# Fitting a nanobody to a bacterial AIM24 family protein

How does a binder grip a surface of strands and loops where nonpolar side chains lie among charged ones? Covering nonpolar groups releases ordered water, but a polar group stripped of its water needs a new partner. That is the problem this site on a bacterial AIM24 family protein poses for a nanobody.

Target: MASRSLGRTDGEVNYGMDQPLSPPRLLPTTETSGQAPGVGYAISGELVPILHVRLDGRVPVFFEHHVVLWKNPDLQIGIHPLRGGFKRVVAGMPIVLTETQSPGEIAFSRDGAGHLFALHLNPGMAIQVREHQYLAATGNLDYTFTRQRGIANMLVGGNGFFVDRFAATNSEGVVWLHGYGNVFEKVLAPGKQIDVEPGGWIYRDDTVEMEVQMYGLKTGMLGGTSLVFNRFTGPGRVGIQSMYLHLPTSD

Starting nanobody: QVQLQESGGGLVQPGGSLRLSCAASGRSFSILSASWFRQAPGKEREFVATALRSVDETFYADSVQGRFTVSRDNAKNTVYLQMNSLKPEDTAVYYCAIKLVTKEGTTPPYWGQGTQVTVSS

Predicted starting complex, target first:
């Protein structure tokens, strides 16, 4: 069962071609807890919450660099080059994989005010996560990354952005994400669309397509986020943050 | 890799009901989305219904909303389309389409061969 089936509160939603677009919906922001095989977790705090994870050792937890807030001293951590990580280079450095290697407790936080939340992935689910929004994930999920390309990259001089992808092909796992400010979710019916500021999306289901949309430009020569949007086409979820990051500086 | 077999079509009078089945065979797999499309003679194939794993939701074309119900049985790798209050306008070949999740991405749709539904007096 998907983690969102019990929380749907929707009334009539129609995003047909001639209907007004309903706004994305605020994700609940209360203290939360949950579990998956080998992992228990709790999220607490306001403004800059903390993710606390307890591990029994059955699966590792993978996490981003510089997000560990505290851990038990005897909890072991490993750092390895990411398999295929030499092809994903940021600022001239290879991407590394950081993971837990023992049972114990570990806590994570992020570098800005916002919302921390869990996405449970059951077999058949896959999501793509905007660069730098991923916090931690259970190691039984399939993790990969891809380069995103488009006109927005030309505007900032880059060759694209990396997207983290998490998929559950065999068993349930959890991905913990951070969103700056408040986090909203839009569920798109097949063929329905929403345009989102490039720094304002967090995650999307694999079924959601994304493309660059430009307004008021003949050649794409203008900077600034108000002239460029990412267009998302359903079916599926799009996660949105209300305090968005401007496009990253060029690689 | 994955083969789909639709069944349950046939001839029915207006106002009647039919239940289409789409059985997936092959390897064990995790279905990301299961959809139904239809194509009437001389027309383009059109969307009918879909069931998404990620949001545990179903979506319907306006023309079938309230009359058709899509469902899935993950244990049997089978998708169903319950069609009630059928109208002559529903006459078409109905196709099942399934997408799977893999470690590297989402597959292109696998299509069934289609099953004929005819609604007439």
């Amino acid at each position: 069962m998907a983690s969102r089936s019990l929380g749907r509160t929707d009334g009539e939603v129609n995003y047909g071609m001639d209907q007004p677009l309903s706004p994305p919906r605020l994700l609940p922001t209360t203290e939360t807890s949950g579990q998956a095989p080998g992992v228990g977790y709790a999220i607490s705090g306001e403004l800059v919450p903390i993710l606390h994870v307890r591990l029994d050792g059955r699966v590792p937890v993978f996490f981003e660099h510089h997000v560990v807030l505290w851990k038990n001293p005897d909890l072991q951590i490993g750092i390895h080059p990411l398999r295929g990580g030499f092809k994903r280079v940021v600022a001239g450095m290879p991407i590394v994989l950081t993971e837990t290697q023992s049972p114990g407790e570990i806590a994570f936080s992020r570098d800005g005010a916002g919302h921390l939340f869990a996405l449970h992935l059951n077999p058949g689910m896959a999501i793509q996560v905007r660069e730098h929004q991923y916090l931690a994930a259970t190691g039984n999920l399939d993790y990969t990354f891809t380069r995103q390309r488009g006109i927005a990259n030309m505007l900032v001089g880059g060759n694209g952005f990396f997207v983290d992808r998490f998929a559950a092909t065999n068993s349930e796992g959890v991905v913990w994400l951070h969103g700056y400010g408040n986090v909203f979710e839009k569920v798109l019916a097949p063929g329905k669309q929403i345009d989102v500021e490039p720094g304002g999306w967090i995650y999307r289901d694999d079924t959601v397509e994304m493309e660059v949309q430009m307004y008021g430009l003949k050649t794409g020569m203008l900077g600034g986020t108000s002239l460029v949007f990412n267009r998302f086409t359903g079916p599926g979820r799009v996660g949105i943050q209300s305090m968005y990051l401007h496009l990253p500086t060029s690689d | 890799q994955v083969q789909l077999q639709e069944s349950g079509g046939g001839l029915v009078q207006p106002g009647g009901s039919l239940r289409l089945s789409c059985a997936a065979s092959g390897r064990s797999f995790s279905i990301l989305s299961a959809s139904w499309f239809r194509q009437a003679p001389g027309k383009e194939r059109e969307f009918v219904a879909t069931a998404l794993r990620s949001v545990d939701e179903t979506f319907y074309a306006d023309s079938v909303q309230g009359r058709f119900t899509v469902s899935r049985d993950n244990a049997k790798n089978t998708v169903y389309l319950q069609m009630n209050s059928l109208k002559p306008e529903d006459t078409a070949v109905y196709y099942c389409a399934i997408k799977l999740v893999t470690k590297e991405g989402t597959t292109p749709p696998y299509w069934g061969q289609g099953t004929q539904v005819t609604v007439s007096s």

Every structure and every effect on binding here is a computational prediction, not a measurement. Numbering runs sequentially along each chain, not by an antibody scheme. All mutations are in the binder, and each mutant is compared with the parent sequence, the best design up to that point.

## V101->P

Could V101->P, in the binder's CDR3 loop, weaken the interaction with the target?

Result: Yes, it likely weakens it. Proline restricts the backbone, but neither the starting design nor this mutant docks convincingly, so contacts offer no explanation. We keep V101.

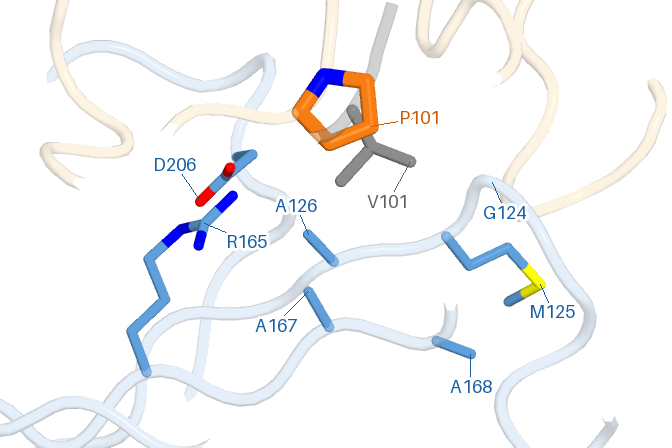
V101->P near target G124, M125 and A126, with the old side chain gray, the new one orange and target residues blue. Only one of the repeated predictions is pictured each time, with dashes for its possible hydrogen bonds; the text goes by what most predictions agree on, which may be fewer bonds.

## R53->L/P109->Y

Can you tell me whether R53->L/P109->Y, in CDR2 and CDR3, loses or gains affinity?

Result: It gains predicted affinity. A credible pose appears, with L53 against target G124 and M125, a plausible home for a nonpolar side chain replacing a charge. Y109 makes no persistent contact. This mutant cannot separate the two effects, and both mutations enter the parent sequence.

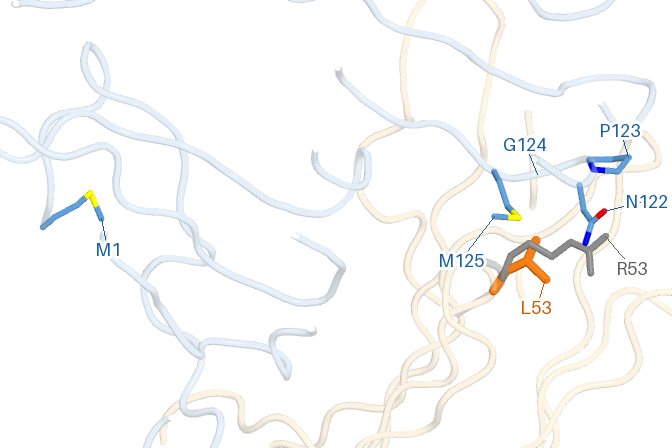
R53->L near target P123, G124 and M125.

## V55->W

How does V55->W, in CDR2, alter the way the binder recognises the target?

Result: Predicted recognition worsens sharply. V55 rests against target V187 and R237, and with tryptophan there is no reliable pose. The indole is probably too large for the space, so valine stays.

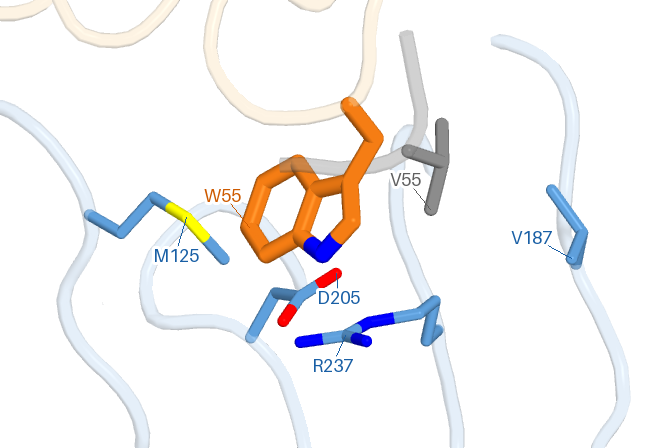
V55->W near target V187 and R237.

## V101->P with L53 and Y109

Is there any binding benefit from V101->P in the current parent sequence?

Result: Yes, a predicted benefit. V101 touches target G124, M125 and A126, whereas proline touches only G124, and the binder repositions. Its S30 gains a hydrogen bond to the backbone of target P123, and its K99 meets target T207 and P235. Binder L53, F59 and K103 lose touch with target G124, P190 and D142, respectively.

A stiffer CDR3 may favor this arrangement. Notice that the same mutation hurt the starting design: context matters. P101 is carried forward.

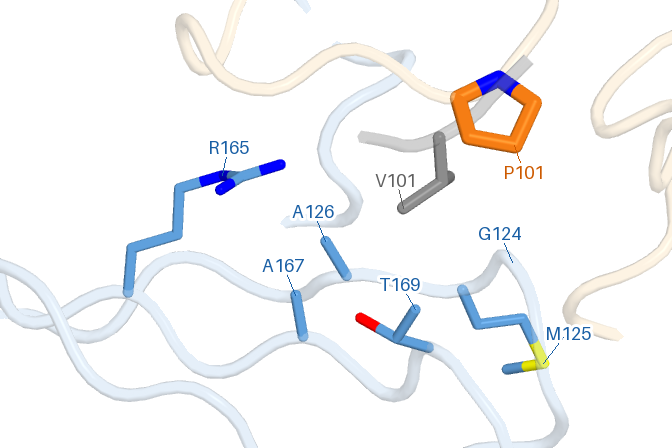
V101->P near target G124, M125 and A126.

## F59->I

Could F59->I, in CDR2, weaken the interaction?

Result: Unlikely; it should strengthen it. F59 lies across target V187, L188 and A189, while isoleucine meets only A189 in an adjusted pose. An aliphatic side chain may let the binder settle better than a rigid ring does, despite touching less. I59 joins the parent sequence.

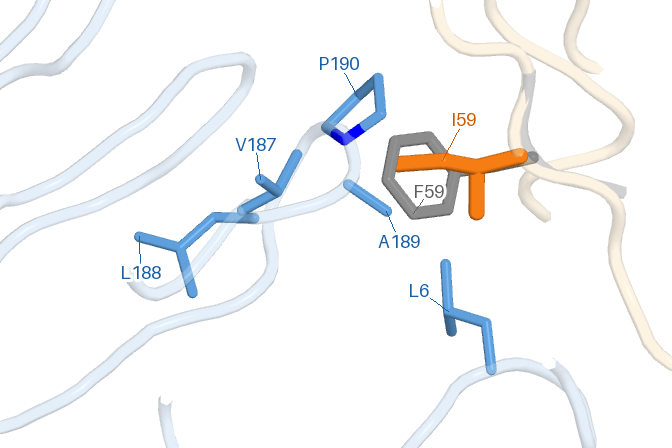
F59->I near target V187, L188 and A189.

## P101->L

Does P101->L lose or gain affinity relative to the parent sequence?

Result: It loses a great deal of predicted affinity. Proline sits against target G124, but the leucine mutant finds no dependable pose. Added backbone freedom or added bulk could be responsible. Proline stays.

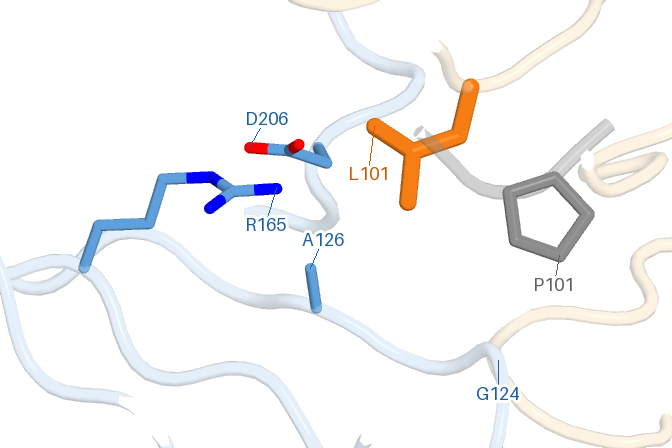
P101->L near target G124 and A126.

## L53->S

How does L53->S, in CDR2, change recognition?

Result: Modelled recognition becomes much worse. Leucine leans on target M125, which serine only grazes. The binder moves, losing hydrogen bonds from its S30, G105 and T107 to target P123, Q128 and D206, while its framework meets target V13 and Y15. Nonpolar contact with the methionine seems to anchor the pose, and we keep L53.

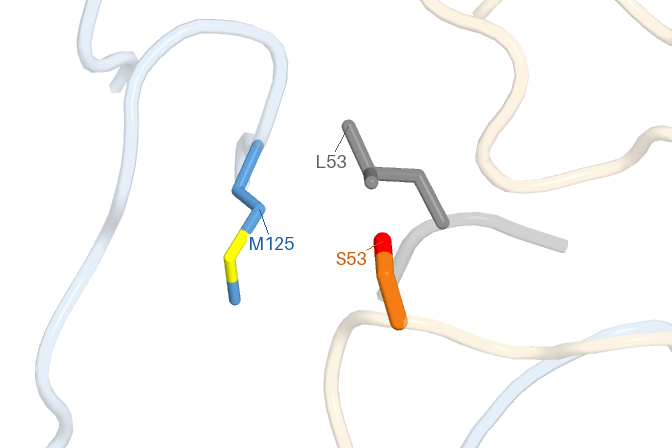
L53->S beside target M125.

## T102->S

Any binding benefit from T102->S, in CDR3?

Result: No predicted benefit, and no harm. Both residues hydrogen-bond to target R165 through their backbone, which probably makes threonine's methyl group dispensable. The parent sequence keeps T102.

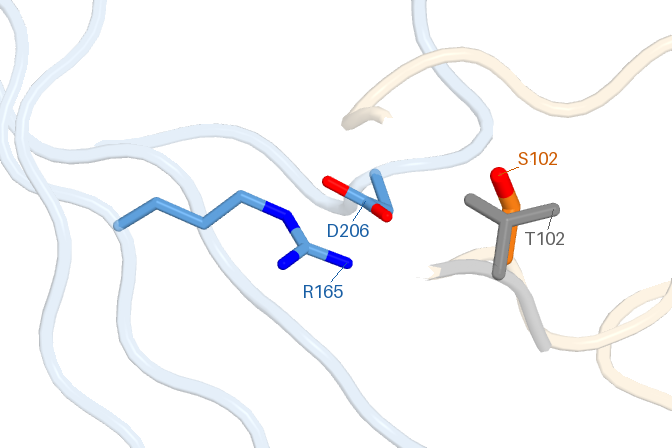
T102->S near target R165 and D206.

## E104->P

Could E104->P, in CDR3, weaken the interaction?

Result: Yes, it likely weakens it greatly. E104 only brushes target R165, and proline has no lasting contact. Yet the pose changes: binder P101 leaves target G124, and the backbone bonds from binder T102 and G105 to target R165 and Q128 disappear. The framework instead meets target V13, Y15 and Q19. Proline may force a loop shape that misaligns its neighbors, so E104 stays.

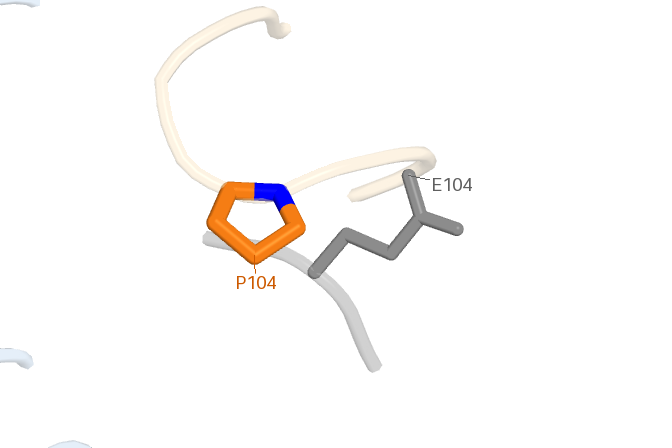
E104->P, with the old binder laid onto the new pose and no target residue close enough to draw.

## P101->T

Would you expect P101->T to lose or gain affinity?

Result: It is predicted to lose heavily. Proline's contact with target G124 gives way to no trustworthy pose. Threonine is about the size of valine, which does dock, so bulk alone is a poor explanation. Proline's ring constraint and nonpolar surface may both count, and we retain it.

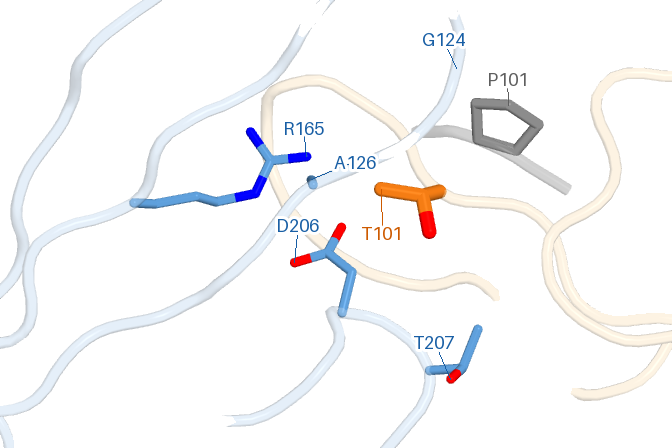
P101->T, with the mutant laid onto the earlier pose near target G124 and A126.

## S30->I/L32->N

How does S30->I/L32->N, both in CDR1, alter recognition?

Result: Predicted recognition worsens. I30 touches target P123 and G124 but lacks serine's hydroxyl for bonding to the P123 backbone. N32 keeps leucine's contact with target T207 but loses M125. As the pose shifts, binder T106 meets target D206 and T207, while binder G105 and T107 lose their hydrogen bonds. Either mutation could be responsible, and neither is kept.

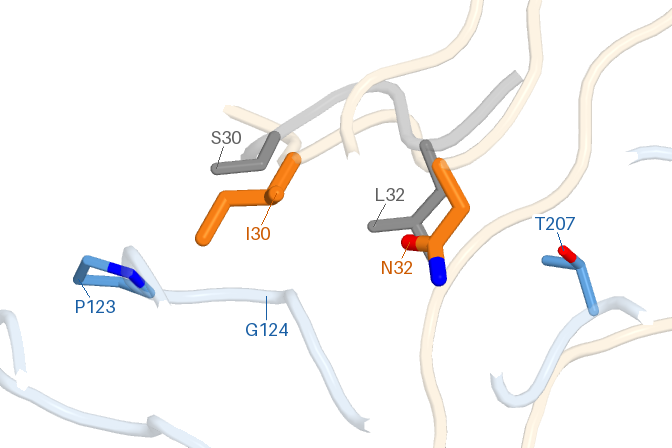
S30->I/L32->N, with the old binder laid onto the new pose near target P123, G124 and T207.

## S54->H

Is anything gained from S54->H, in CDR2?

Result: Nothing. It is a large predicted liability. Serine hydrogen-bonds to target D205, whereas histidine presses against M125 and D205 without that bond. A small hydroxyl probably meets the carboxylate at a geometry that the ring cannot match. S54 stays.

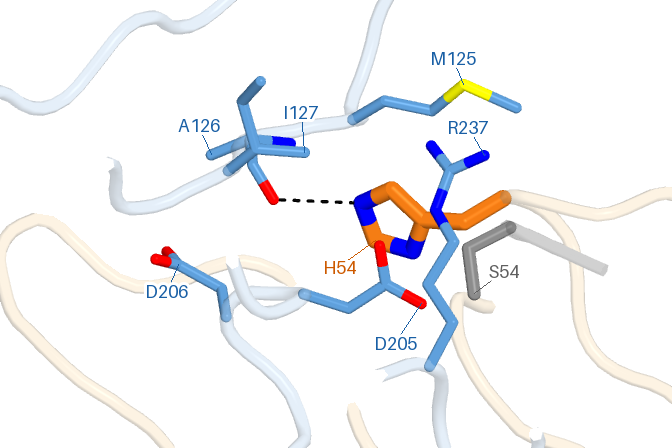
S54->H near target M125 and D205.

## L52->H

Could L52->H, in CDR2, weaken the interaction?

Result: Yes, it likely does. Leucine rests on target P235. Histidine keeps that contact, adds D205 and G236, and hydrogen-bonds to T207. But the binder shifts, and its G105 and T107 lose their bonds to target Q128 and D206. The local gains apparently fail to repay the disturbance to CDR3, so we keep L52.

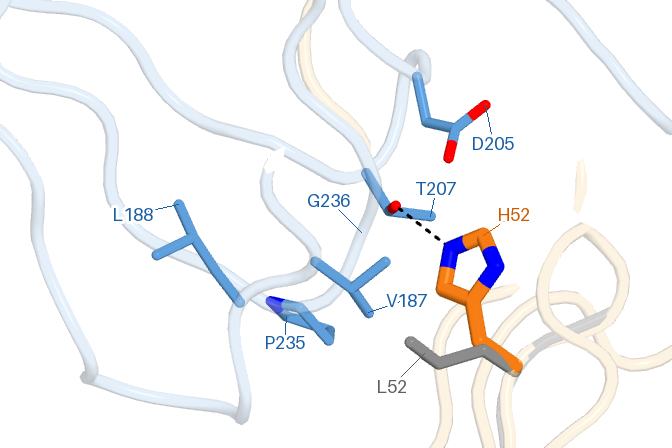
L52->H near target D205, T207, P235 and G236.

## P101->L/E104->P

Does P101->L/E104->P, which relocates a proline within CDR3, lose or gain affinity?

Result: It loses much of its predicted affinity. L101 still touches target G124, P104 sits more firmly against target R165 than glutamate does, and binder K99 gains a salt bridge to target E209. However, the shifted pose breaks hydrogen bonds from binder S30, T102 and G105 to target P123, R165 and Q128. Each mutation is harmful alone, and pairing them brings no rescue. Both are dropped.

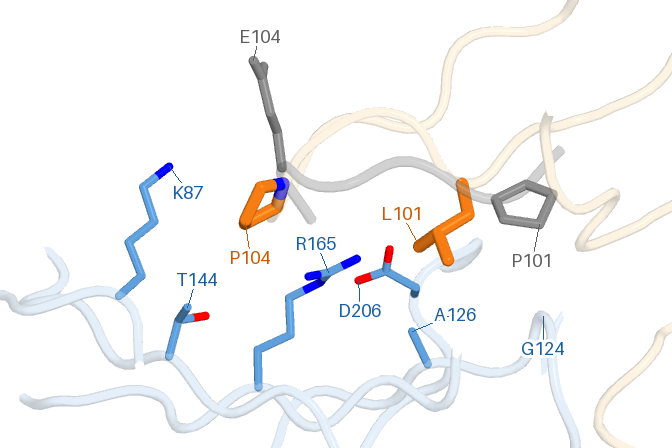
P101->L/E104->P near target G124 and R165.

## I59->E

What does I59->E do to recognition?

Result: Computed recognition worsens greatly. Glutamate still touches target A189, but the binder moves, and its T107 loses a backbone partner in target D206 and contact with T207. Placing a carboxylate against a nonpolar patch probably costs too much hydration. I59 stays.

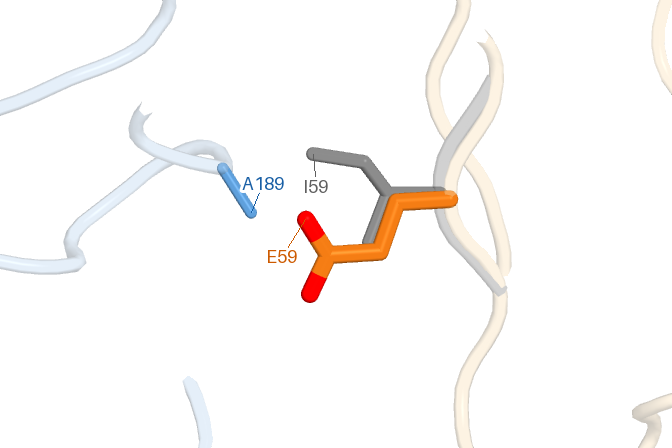
I59->E, with the old binder laid onto the new pose beside target A189.

## I59->F/Y109->P

Any benefit from I59->F/Y109->P, which restores two starting residues?

Result: None. It is a severe predicted liability. In the parent sequence, I59 touches target A189, and Y109 only skims target P190, G234 and P235. The mutant has no convincing pose. An earlier parent sequence, differing from this mutant only in having Y109, does dock, which points to position 109. Such light contacts explain little, but proline there may distort CDR3. Neither reversion is kept.

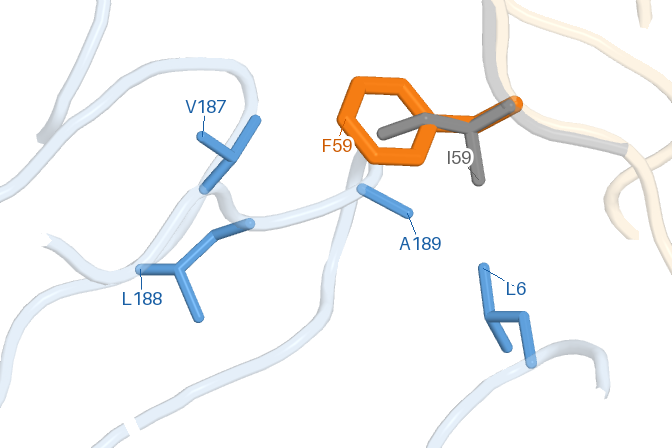
I59->F, with the mutant laid onto the earlier pose near target V187, L188 and A189.

## I59->M

Could I59->M weaken the interaction?

Result: Unlikely; it should stay similar. Methionine extends isoleucine's contact with target A189 to V187 and L188. Phenylalanine reaches those same residues yet fares worse than isoleucine, so aliphatic character seems to matter more than reach. We keep I59.

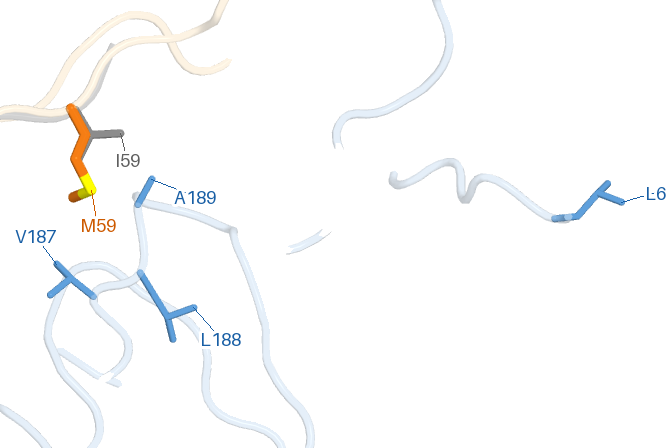
I59->M near target V187, L188 and A189.

## What this target wants from a binder

The best design overall carries R53->L/F59->I/V101->P/P109->Y. It is predicted to bind far better than the starting nanobody, with moderate confidence in the modelled interface.

Final nanobody: QVQLQESGGGLVQPGGSLRLSCAASGRSFSILSASWFRQAPGKEREFVATALLSVDETIYADSVQGRFTVSRDNAKNTVYLQMNSLKPEDTAVYYCAIKLPTKEGTTPYYWGQGTQVTVSS

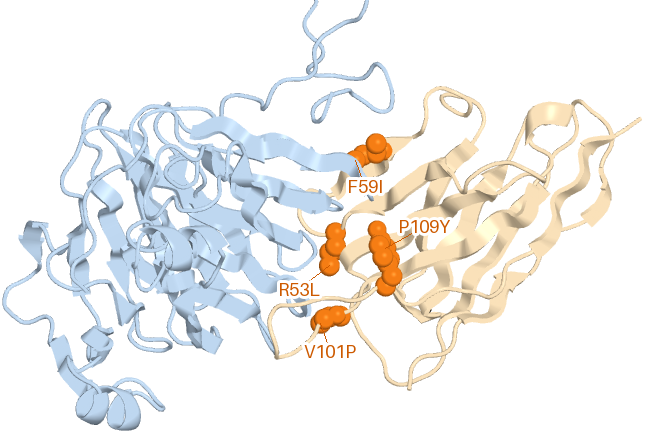
The whole final complex, with the target pale blue, the binder pale orange and side chains that differ from the start as orange spheres.

The predictions favor modestly sized nonpolar side chains in CDR2: L52 on target P235, L53 on target M125, V55 against target V187 and R237, and isoleucine or methionine at 59 beside target A189. Small, polar S54 suits target D205. Binder S30 and L32, changed only as a pair, bond to target P123 and cover target M125, respectively. Left untested are the contacts of framework F37 and F47 with target P190, and the salt bridge from binder E57 to target R25.

In CDR3, the predictions favor preserving loop shape: proline at 101 once L53 and Y109 are present, and tyrosine over proline at 109. The backbone of binder T102, K103 and G105 bonds to target R165 and Q128, and binder T107 bonds to the backbone of target D206. Position 102 accepts threonine or serine.

They disfavor tryptophan at 55, histidine at 52 or 54, serine at 53, glutamate at 59, leucine or threonine at 101, and proline at 104. Above all, they argue against buying a new local contact at the price of the hydrogen bonds along CDR3.